The binder covers a surface of ThiS, a thiamine biosynthesis protein from Neorickettsia, made mostly of beta strands and loops, with a little helix at one side. It is an antibody Fv, and its heavy and light chains are each numbered sequentially, without an antibody numbering scheme. All structures and binding effects here are computed, not measured.

Target sequence: MSDKEKIIINVNGDNIAVEPGTTLSDLVHLLKLDTSQMAVELNQIIIPRSLYGEHVLKAGDSVEIVEFVGGG

Starting heavy and light chains: VH: EVQLVESGGGLVQPGGSLRLSCVASGFTLYLKTMNWVRQAPGKGLEWLSYIVPISDETYYADSVKGRFTISRDNAKNSMYLQMNSLRAEDTAVYYCVRSKILIIDEDFVQWLDSWGQGTLVTVSS VL: DIVMTQSPLSLPVTPGEPASISCRSSQSLVFYGYNALDWYLQKPGQSPQLLIYLASNRASGVPDRFSGSGSGTDFTLKISRVEAEDVGVYYCMQSLDLPTFGQGTRLEIK

Modelled complex:
Amino acid sequence: MSDKEKIIINVNGDNIAVEPGTTLSDLVHLLKLDTSQMAVELNQIIIPRSLYGEHVLKAGDSVEIVEFVGGG
Amino acid sequence: EVQLVESGGGLVQPGGSLRLSCVASGFTLYLKTMNWVRQAPGKGLEWLSYIVPISDETYYADSVKGRFTISRDNAKNSMYLQMNSLRAEDTAVYYCVRSKILIIDEDFVQWLDSWGQGTLVTVSS
Amino acid sequence: DIVMTQSPLSLPVTPGEPASISCRSSQSLVFYGYNALDWYLQKPGQSPQLLIYLASNRASGVPDRFSGSGSGTDFTLKISRVEAEDVGVYYCMQSLDLPTFGQGTRLEIK
């Protein structure tokens, strides 16, 4: 289907295949995350929500999602 | 350090009910696929159920479908297994298990990377 | 249901010798170029622990004497030199559909 090989990224220890060119903003929407309740680290660097669209994911990137409110 | 601690096992009569609990630490349970797996005495492993991240969709083995319900309480970082209409063949050690997954398109596969110590359920007259 | 069949079911081994455990699935386990097959070890009196995921990847902390191979329907776990601590029951599991385990292979020191 896609002519281009998907890339694998890691999100909270899970592997997710995404299209090349996927941004952190796209990832958040794909996973249906409520960003108002979360912080996102990309390769151990906290990324401000306003900058999610500027970060293009690469193969092997590590994304850590940390919920501000303890579950629920 | 990831830890999973089951509780709530015990002796129950056939037809009875029991609720197992699993408390997680070292990760956010709501963001991971979580499973129940059991092992009858002297027997092999049997997967029972998993609950997927965020949406909380649930899936069951045919052997327990309609009798067992998996759920979680995100505020307590905990997962549960409600077991109803228990039978002698439900006697087993029950394990709380975390998955890691590989998601491609709308499908995924998983592997069971962290296991609790198990809690024994005995269903006997 | 995908049926997982292990052989042998009992495997006595002399310490220091290699061991090989086979797992066969009733249908292909290929998932986008990966094999949805894992191996677990349950040592006596312990909970199971992950050894190998996606057919050939060692889990963290697993010694390199353990290796997994195979594809499609036929998979193998190898231990290059068995140690006393390797005693226990080995299970394969598929996750292409709702998870199912093999019957287990009991590895014992003879």

At the start, heavy CDR-H3 runs along the target strand from D14 to A17, while CDR-H1 reaches target N12, D14 and E67. Each step mutates the best design so far, called the reference, and is compared with it.

Step 1. Predicted effect on affinity, heavy I101->P with light Y34->W: strongly detrimental. In the reference, heavy I101 of CDR-H3 rests against target D14 and makes backbone hydrogen bonds to D14 and N15, while light Y34 of CDR-L1 only grazes target I8. The mutant cannot be placed reliably on the target. Proline has no backbone NH and could disrupt the strand pairing, but its effect cannot be separated from that of the larger tryptophan. The start remains the reference.

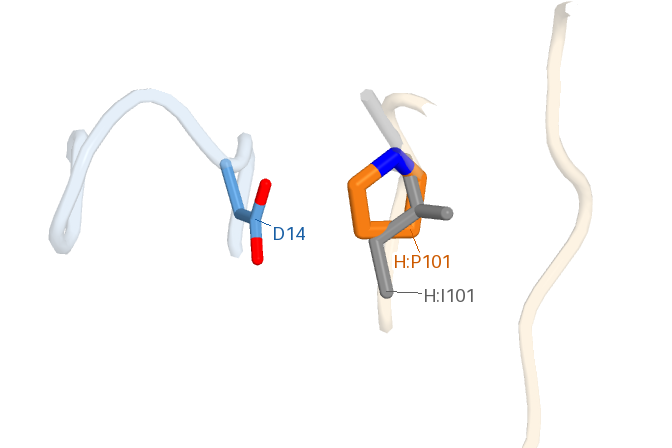
Heavy I101->P beside target D14, with the old side chain in gray, the new one in orange and target residues in blue. Dashes in these pictures mark polar contacts in a single prediction; the discussion ignores those that don't recur across predictions.

Step 2. Annotation for heavy D105->W: expected to be a far worse binder. This CDR-H3 aspartate forms a salt bridge with target K6, and with tryptophan no dependable binding mode emerges. Replacing a small acid with a bulky neutral ring presumably costs a charge pair that helps position the loop. The aspartate stays.

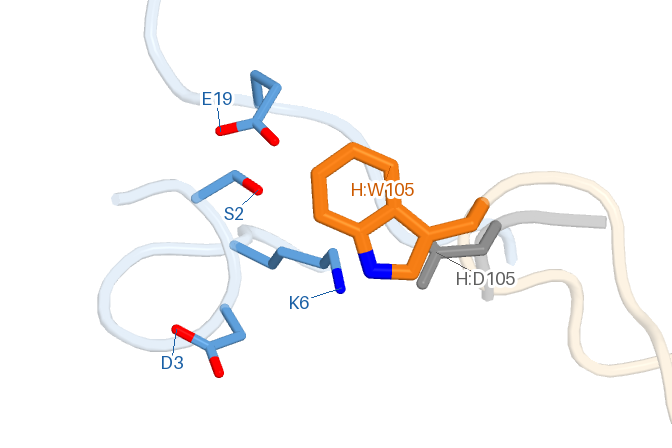
Heavy D105->W with target S2, D3, K6 and E19.

Step 3. For heavy L102->N, predicted binding to the target is much lower. The CDR-H3 leucine lies against target N15, whereas the asparagine variant has no well-defined position on the target. A polar partner might seem to suit N15, but the site appears to prefer the leucine's nonpolar surface, which is retained.

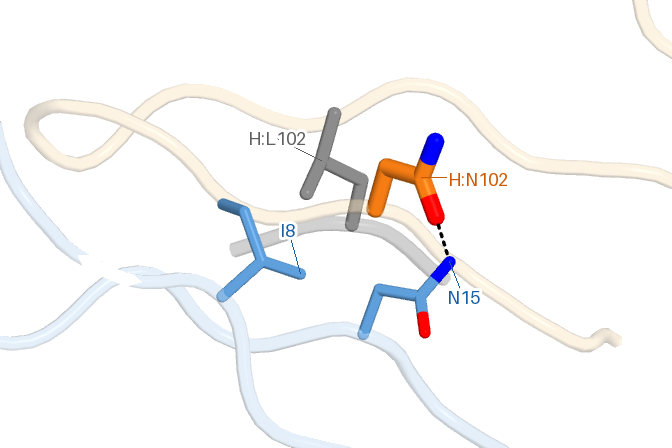
Heavy L102->N with target I8 and N15.

Step 4. Modelled affinity after heavy I104->L: sharply reduced. The CDR-H3 isoleucine sits against target A17, and with leucine the placement of the antibody becomes uncertain. The two residues are isomers, so shape is the likely issue: branching at the beta carbon favors an extended backbone and may fit better against the small alanine. The mutation is dropped.

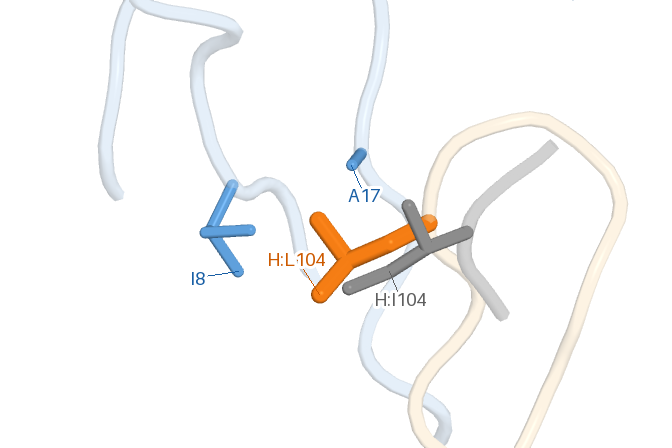
Heavy I104->L with target I8 and A17.

Step 5. Predicted effect on affinity, heavy K100->L: beneficial. The CDR-H3 lysine only brushes target G13 and D14, making no salt bridge with the acid. Leucine settles against G13, and heavy K32 gains close contact with target N12. Glycine leaves its backbone exposed, and a nonpolar side chain plausibly covers it better than a flexible, charged one. This design becomes the reference.

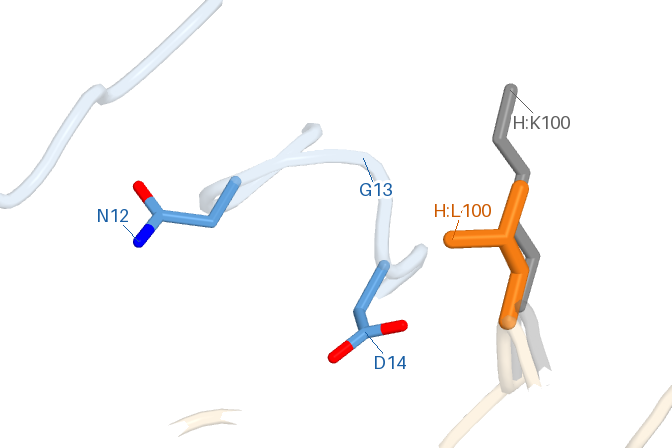
Heavy K100->L with target N12, G13 and D14.

Step 6. Annotation for heavy I104->L, now alongside heavy L100: expected to be a far worse binder. Once more, a defined contact with target A17 gives way to a complex that cannot be modelled with confidence. The same result in both backgrounds strengthens the inference that isoleucine's shape matters here. The reference keeps heavy I104.

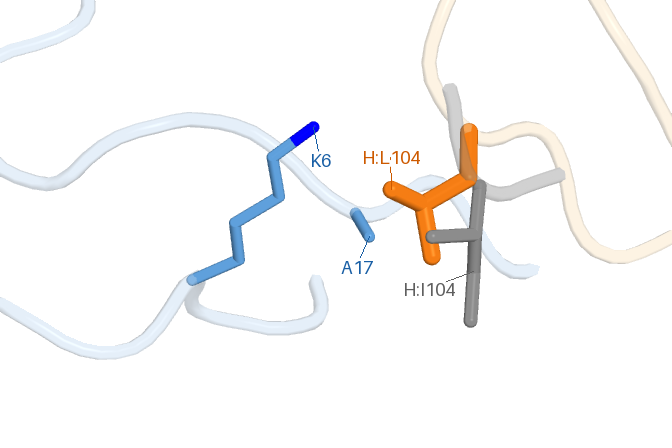
Heavy I104->L with target K6 and A17.

Step 7. For heavy I101->L, computed binding to the target is higher. Leucine preserves the backbone hydrogen bonds to target D14 and N15 and rests on D14 as isoleucine does. Heavy K32 loses its close contact with target N12, so the contacts do not explain the gain. The exchange that is so costly at heavy position 104 suits position 101, and heavy L101 joins the reference.

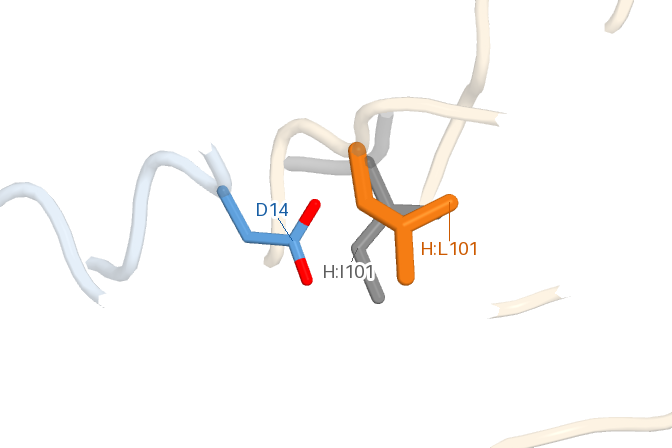
Heavy I101->L beside target D14.

Step 8. Predicted affinity after heavy T28->R with heavy K32->Y: reduced. Both lie in CDR-H1. Threonine scarcely reaches target E67, while arginine lies against it and forms a salt bridge. Tyrosine keeps the lysine's hydrogen bond to the backbone of target N12 and leans on that residue, but gives up the salt bridge to target D14. The lost charge pair may be worth more than the new one, although neither mutation is tested alone. Neither is carried forward.

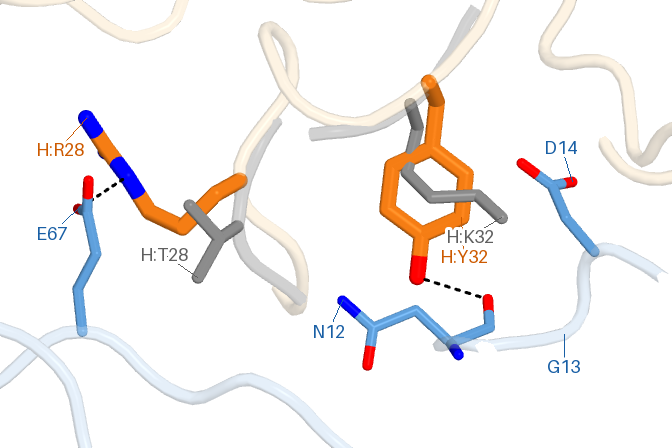
Heavy K32->Y and T28->R with target N12, G13, D14 and E67.

Step 9. Predicted effect on affinity, heavy I103->F: detrimental. Either residue, in the middle of CDR-H3, pairs its backbone with target N15 and A17 and sets its side chain against target I16. Heavy K32 even regains close contact with target N12. The phenyl ring may fit less comfortably, but the contacts show no cause for the decline. Isoleucine stays.

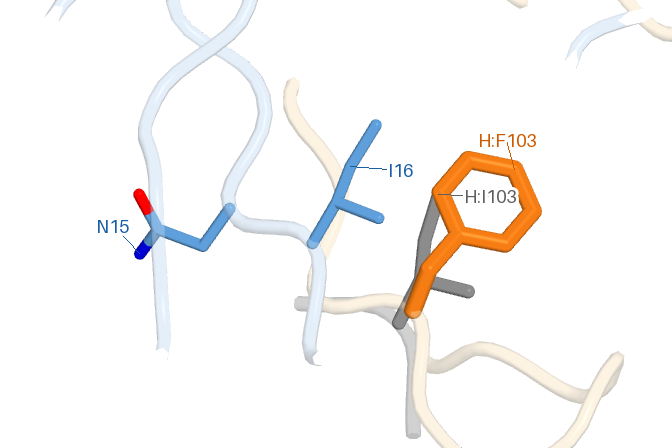
Heavy I103->F with target N15 and I16.

Step 10. Annotation for heavy L31->I with heavy L102->F: expected to be a worse binder. In CDR-H1, heavy L31 meets target I65, whereas isoleucine meets target N12 instead. In CDR-H3, phenylalanine keeps the leucine's contact with target N15 and extends to target I8. Trading a hydrophobic partner for a polar one at heavy position 31 could be the cost, as could the ring's bulk at 102. Both leucines remain in the reference.

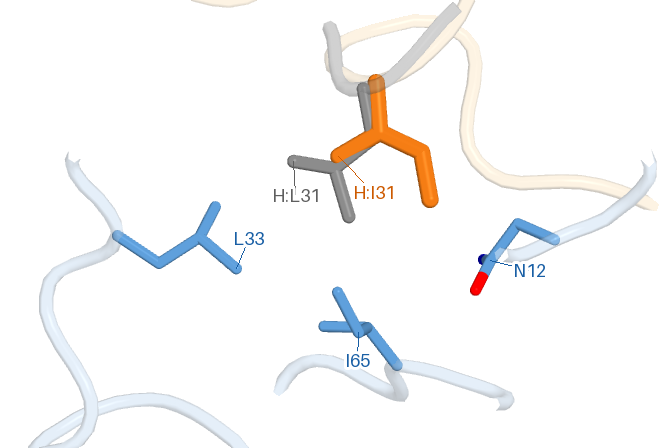
Heavy L31->I with target N12, L33 and I65.

Step 11. For heavy S99->A, predicted binding to the target is about steady. Serine and alanine alike make only glancing contact with target D14 from the base of CDR-H3, which suggests that the hydroxyl contributes little. With no clear gain, the reference keeps serine.

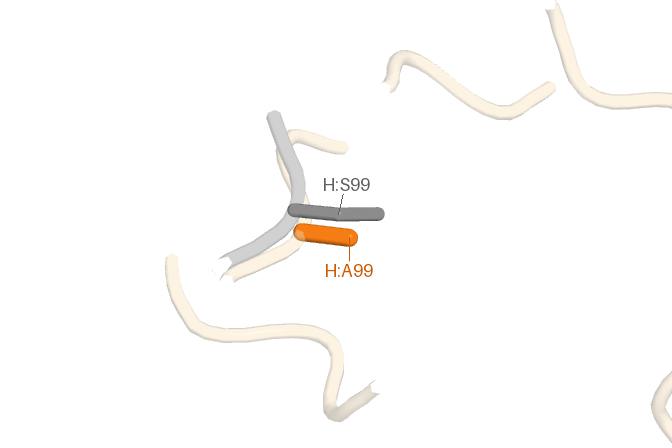
Heavy S99->A, with no target residue close enough to be drawn.

Step 12. Modelled affinity after heavy I54->L: essentially unchanged. This CDR-H2 isoleucine skims target L31, K32 and L33, and leucine makes firmer contact with L33. The patch seems to accept either aliphatic shape, and the closer fit brings no evident advantage. The mutation is not kept.

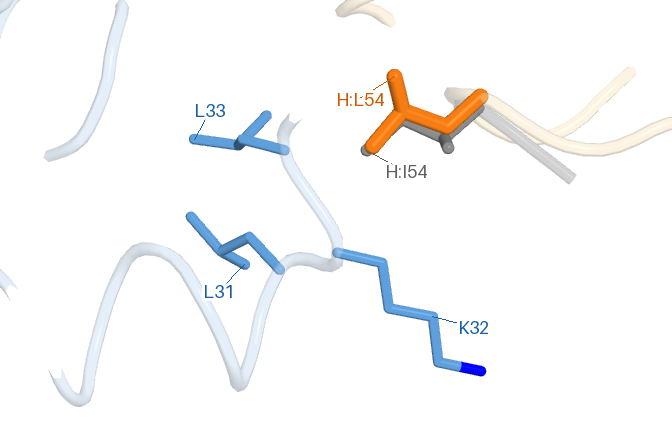
Heavy I54->L with target L31, K32 and L33.

Step 13. Effect on affinity, heavy I103->Y: little or none expected. Tyrosine maintains the backbone bonds to target N15 and A17 and the side-chain contact with target I16. Ring size alone therefore cannot account for the phenylalanine result, and the contacts do not reveal why the two aromatics differ. The reference retains isoleucine.

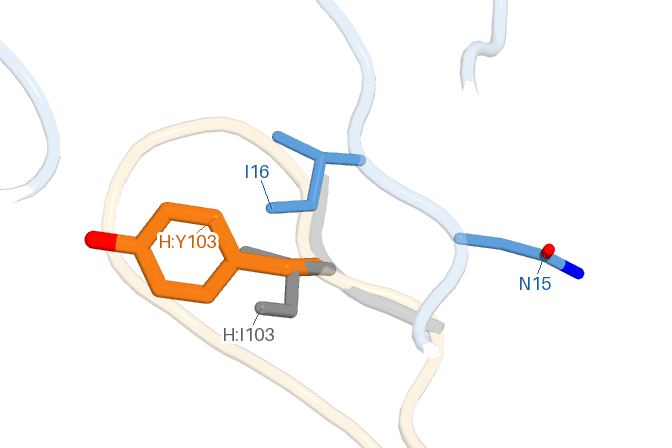
Heavy I103->Y with target N15 and I16.

Step 14. Annotation for heavy T28->I with heavy T33->N: expected to be a better binder. Where threonine at position 28 hardly meets target E67, isoleucine lies across both V66 and E67. Position 33, also in CDR-H1, has no persistent target contact before or after. Elsewhere, heavy K32 closes against target N12 and heavy I54 against target L31. Added nonpolar contact at 28 is a plausible explanation, but asparagine could act indirectly on the loop, so the gain belongs to the pair. Both enter the reference.

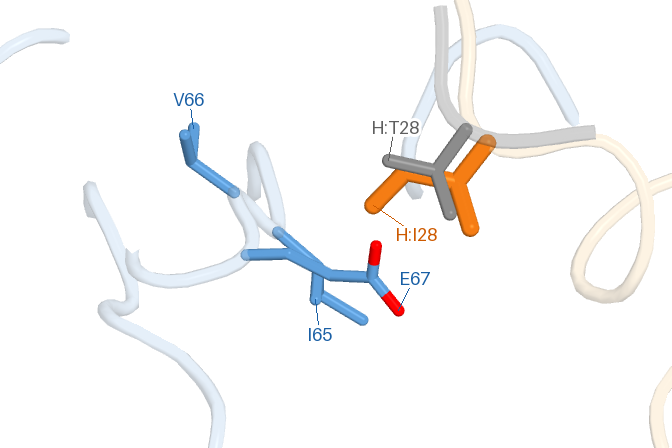
Heavy T28->I with target I65, V66 and E67.

Step 15. For heavy L102->V, computed binding to the target is lower. Leucine sits firmly against target N15, which the shorter valine only just reaches. Taken with the asparagine result, this suggests that the position needs both nonpolar character and sufficient length. Leucine stays.

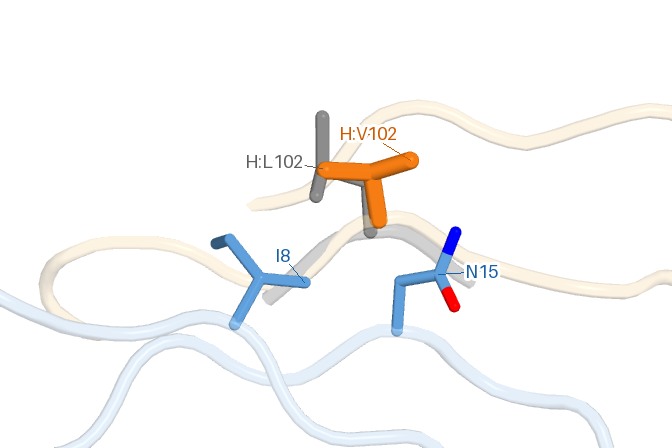
Heavy L102->V with target I8 and N15.

The best design is the reference from step 14, carrying heavy T28->I, T33->N, K100->L and I101->L with the light chain unchanged. It is predicted to bind far better than the start, and its interface is modelled with confidence.

Final heavy and light chains: VH: EVQLVESGGGLVQPGGSLRLSCVASGFILYLKNMNWVRQAPGKGLEWLSYIVPISDETYYADSVKGRFTISRDNAKNSMYLQMNSLRAEDTAVYYCVRSLLLIIDEDFVQWLDSWGQGTLVTVSS VL: DIVMTQSPLSLPVTPGEPASISCRSSQSLVFYGYNALDWYLQKPGQSPQLLIYLASNRASGVPDRFSGSGSGTDFTLKISRVEAEDVGVYYCMQSLDLPTFGQGTRLEIK

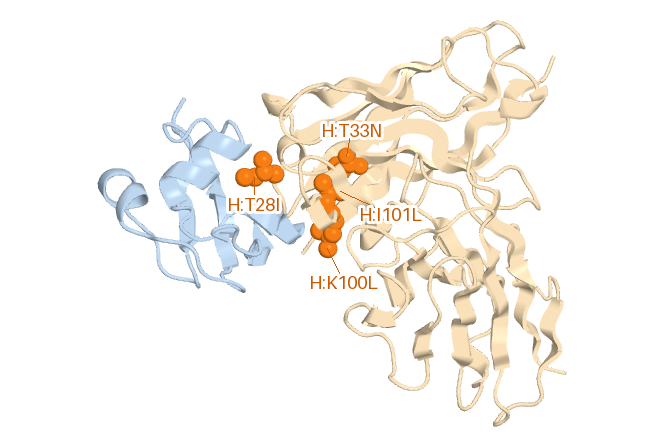
The whole final complex, with the target in pale blue, the binder in pale orange and side chains that differ from the start as orange spheres.

For this target, the predictions favor an extended, largely aliphatic CDR-H3 whose backbone pairs with target N15 and A17 through heavy positions 101 and 103. They prefer leucine at heavy 100 over target G13, at 101 against D14 and at 102 against N15, and isoleucine at 104 against A17. Heavy 103, facing target I16, takes isoleucine or tyrosine about equally well.

The favored design also holds salt bridges from heavy D105 to target K6 and from heavy K32 to target D14, with that lysine hydrogen bonding to the backbone of target N12. Aliphatic side chains complete the surface: heavy L31 on target I65, heavy I54 on target L31 and L33, and heavy I28 on target V66 and E67, the last supported only together with heavy N33. Heavy 99 tolerates alanine, and heavy 54 tolerates leucine.

In the heavy chain, the predictions argue against asparagine or valine at 102, phenylalanine at 103, leucine at 104 and tryptophan at 105. Proline at 101 and the loss of the lysine at 32 are suspect on chemical grounds, though each appears only alongside another mutation.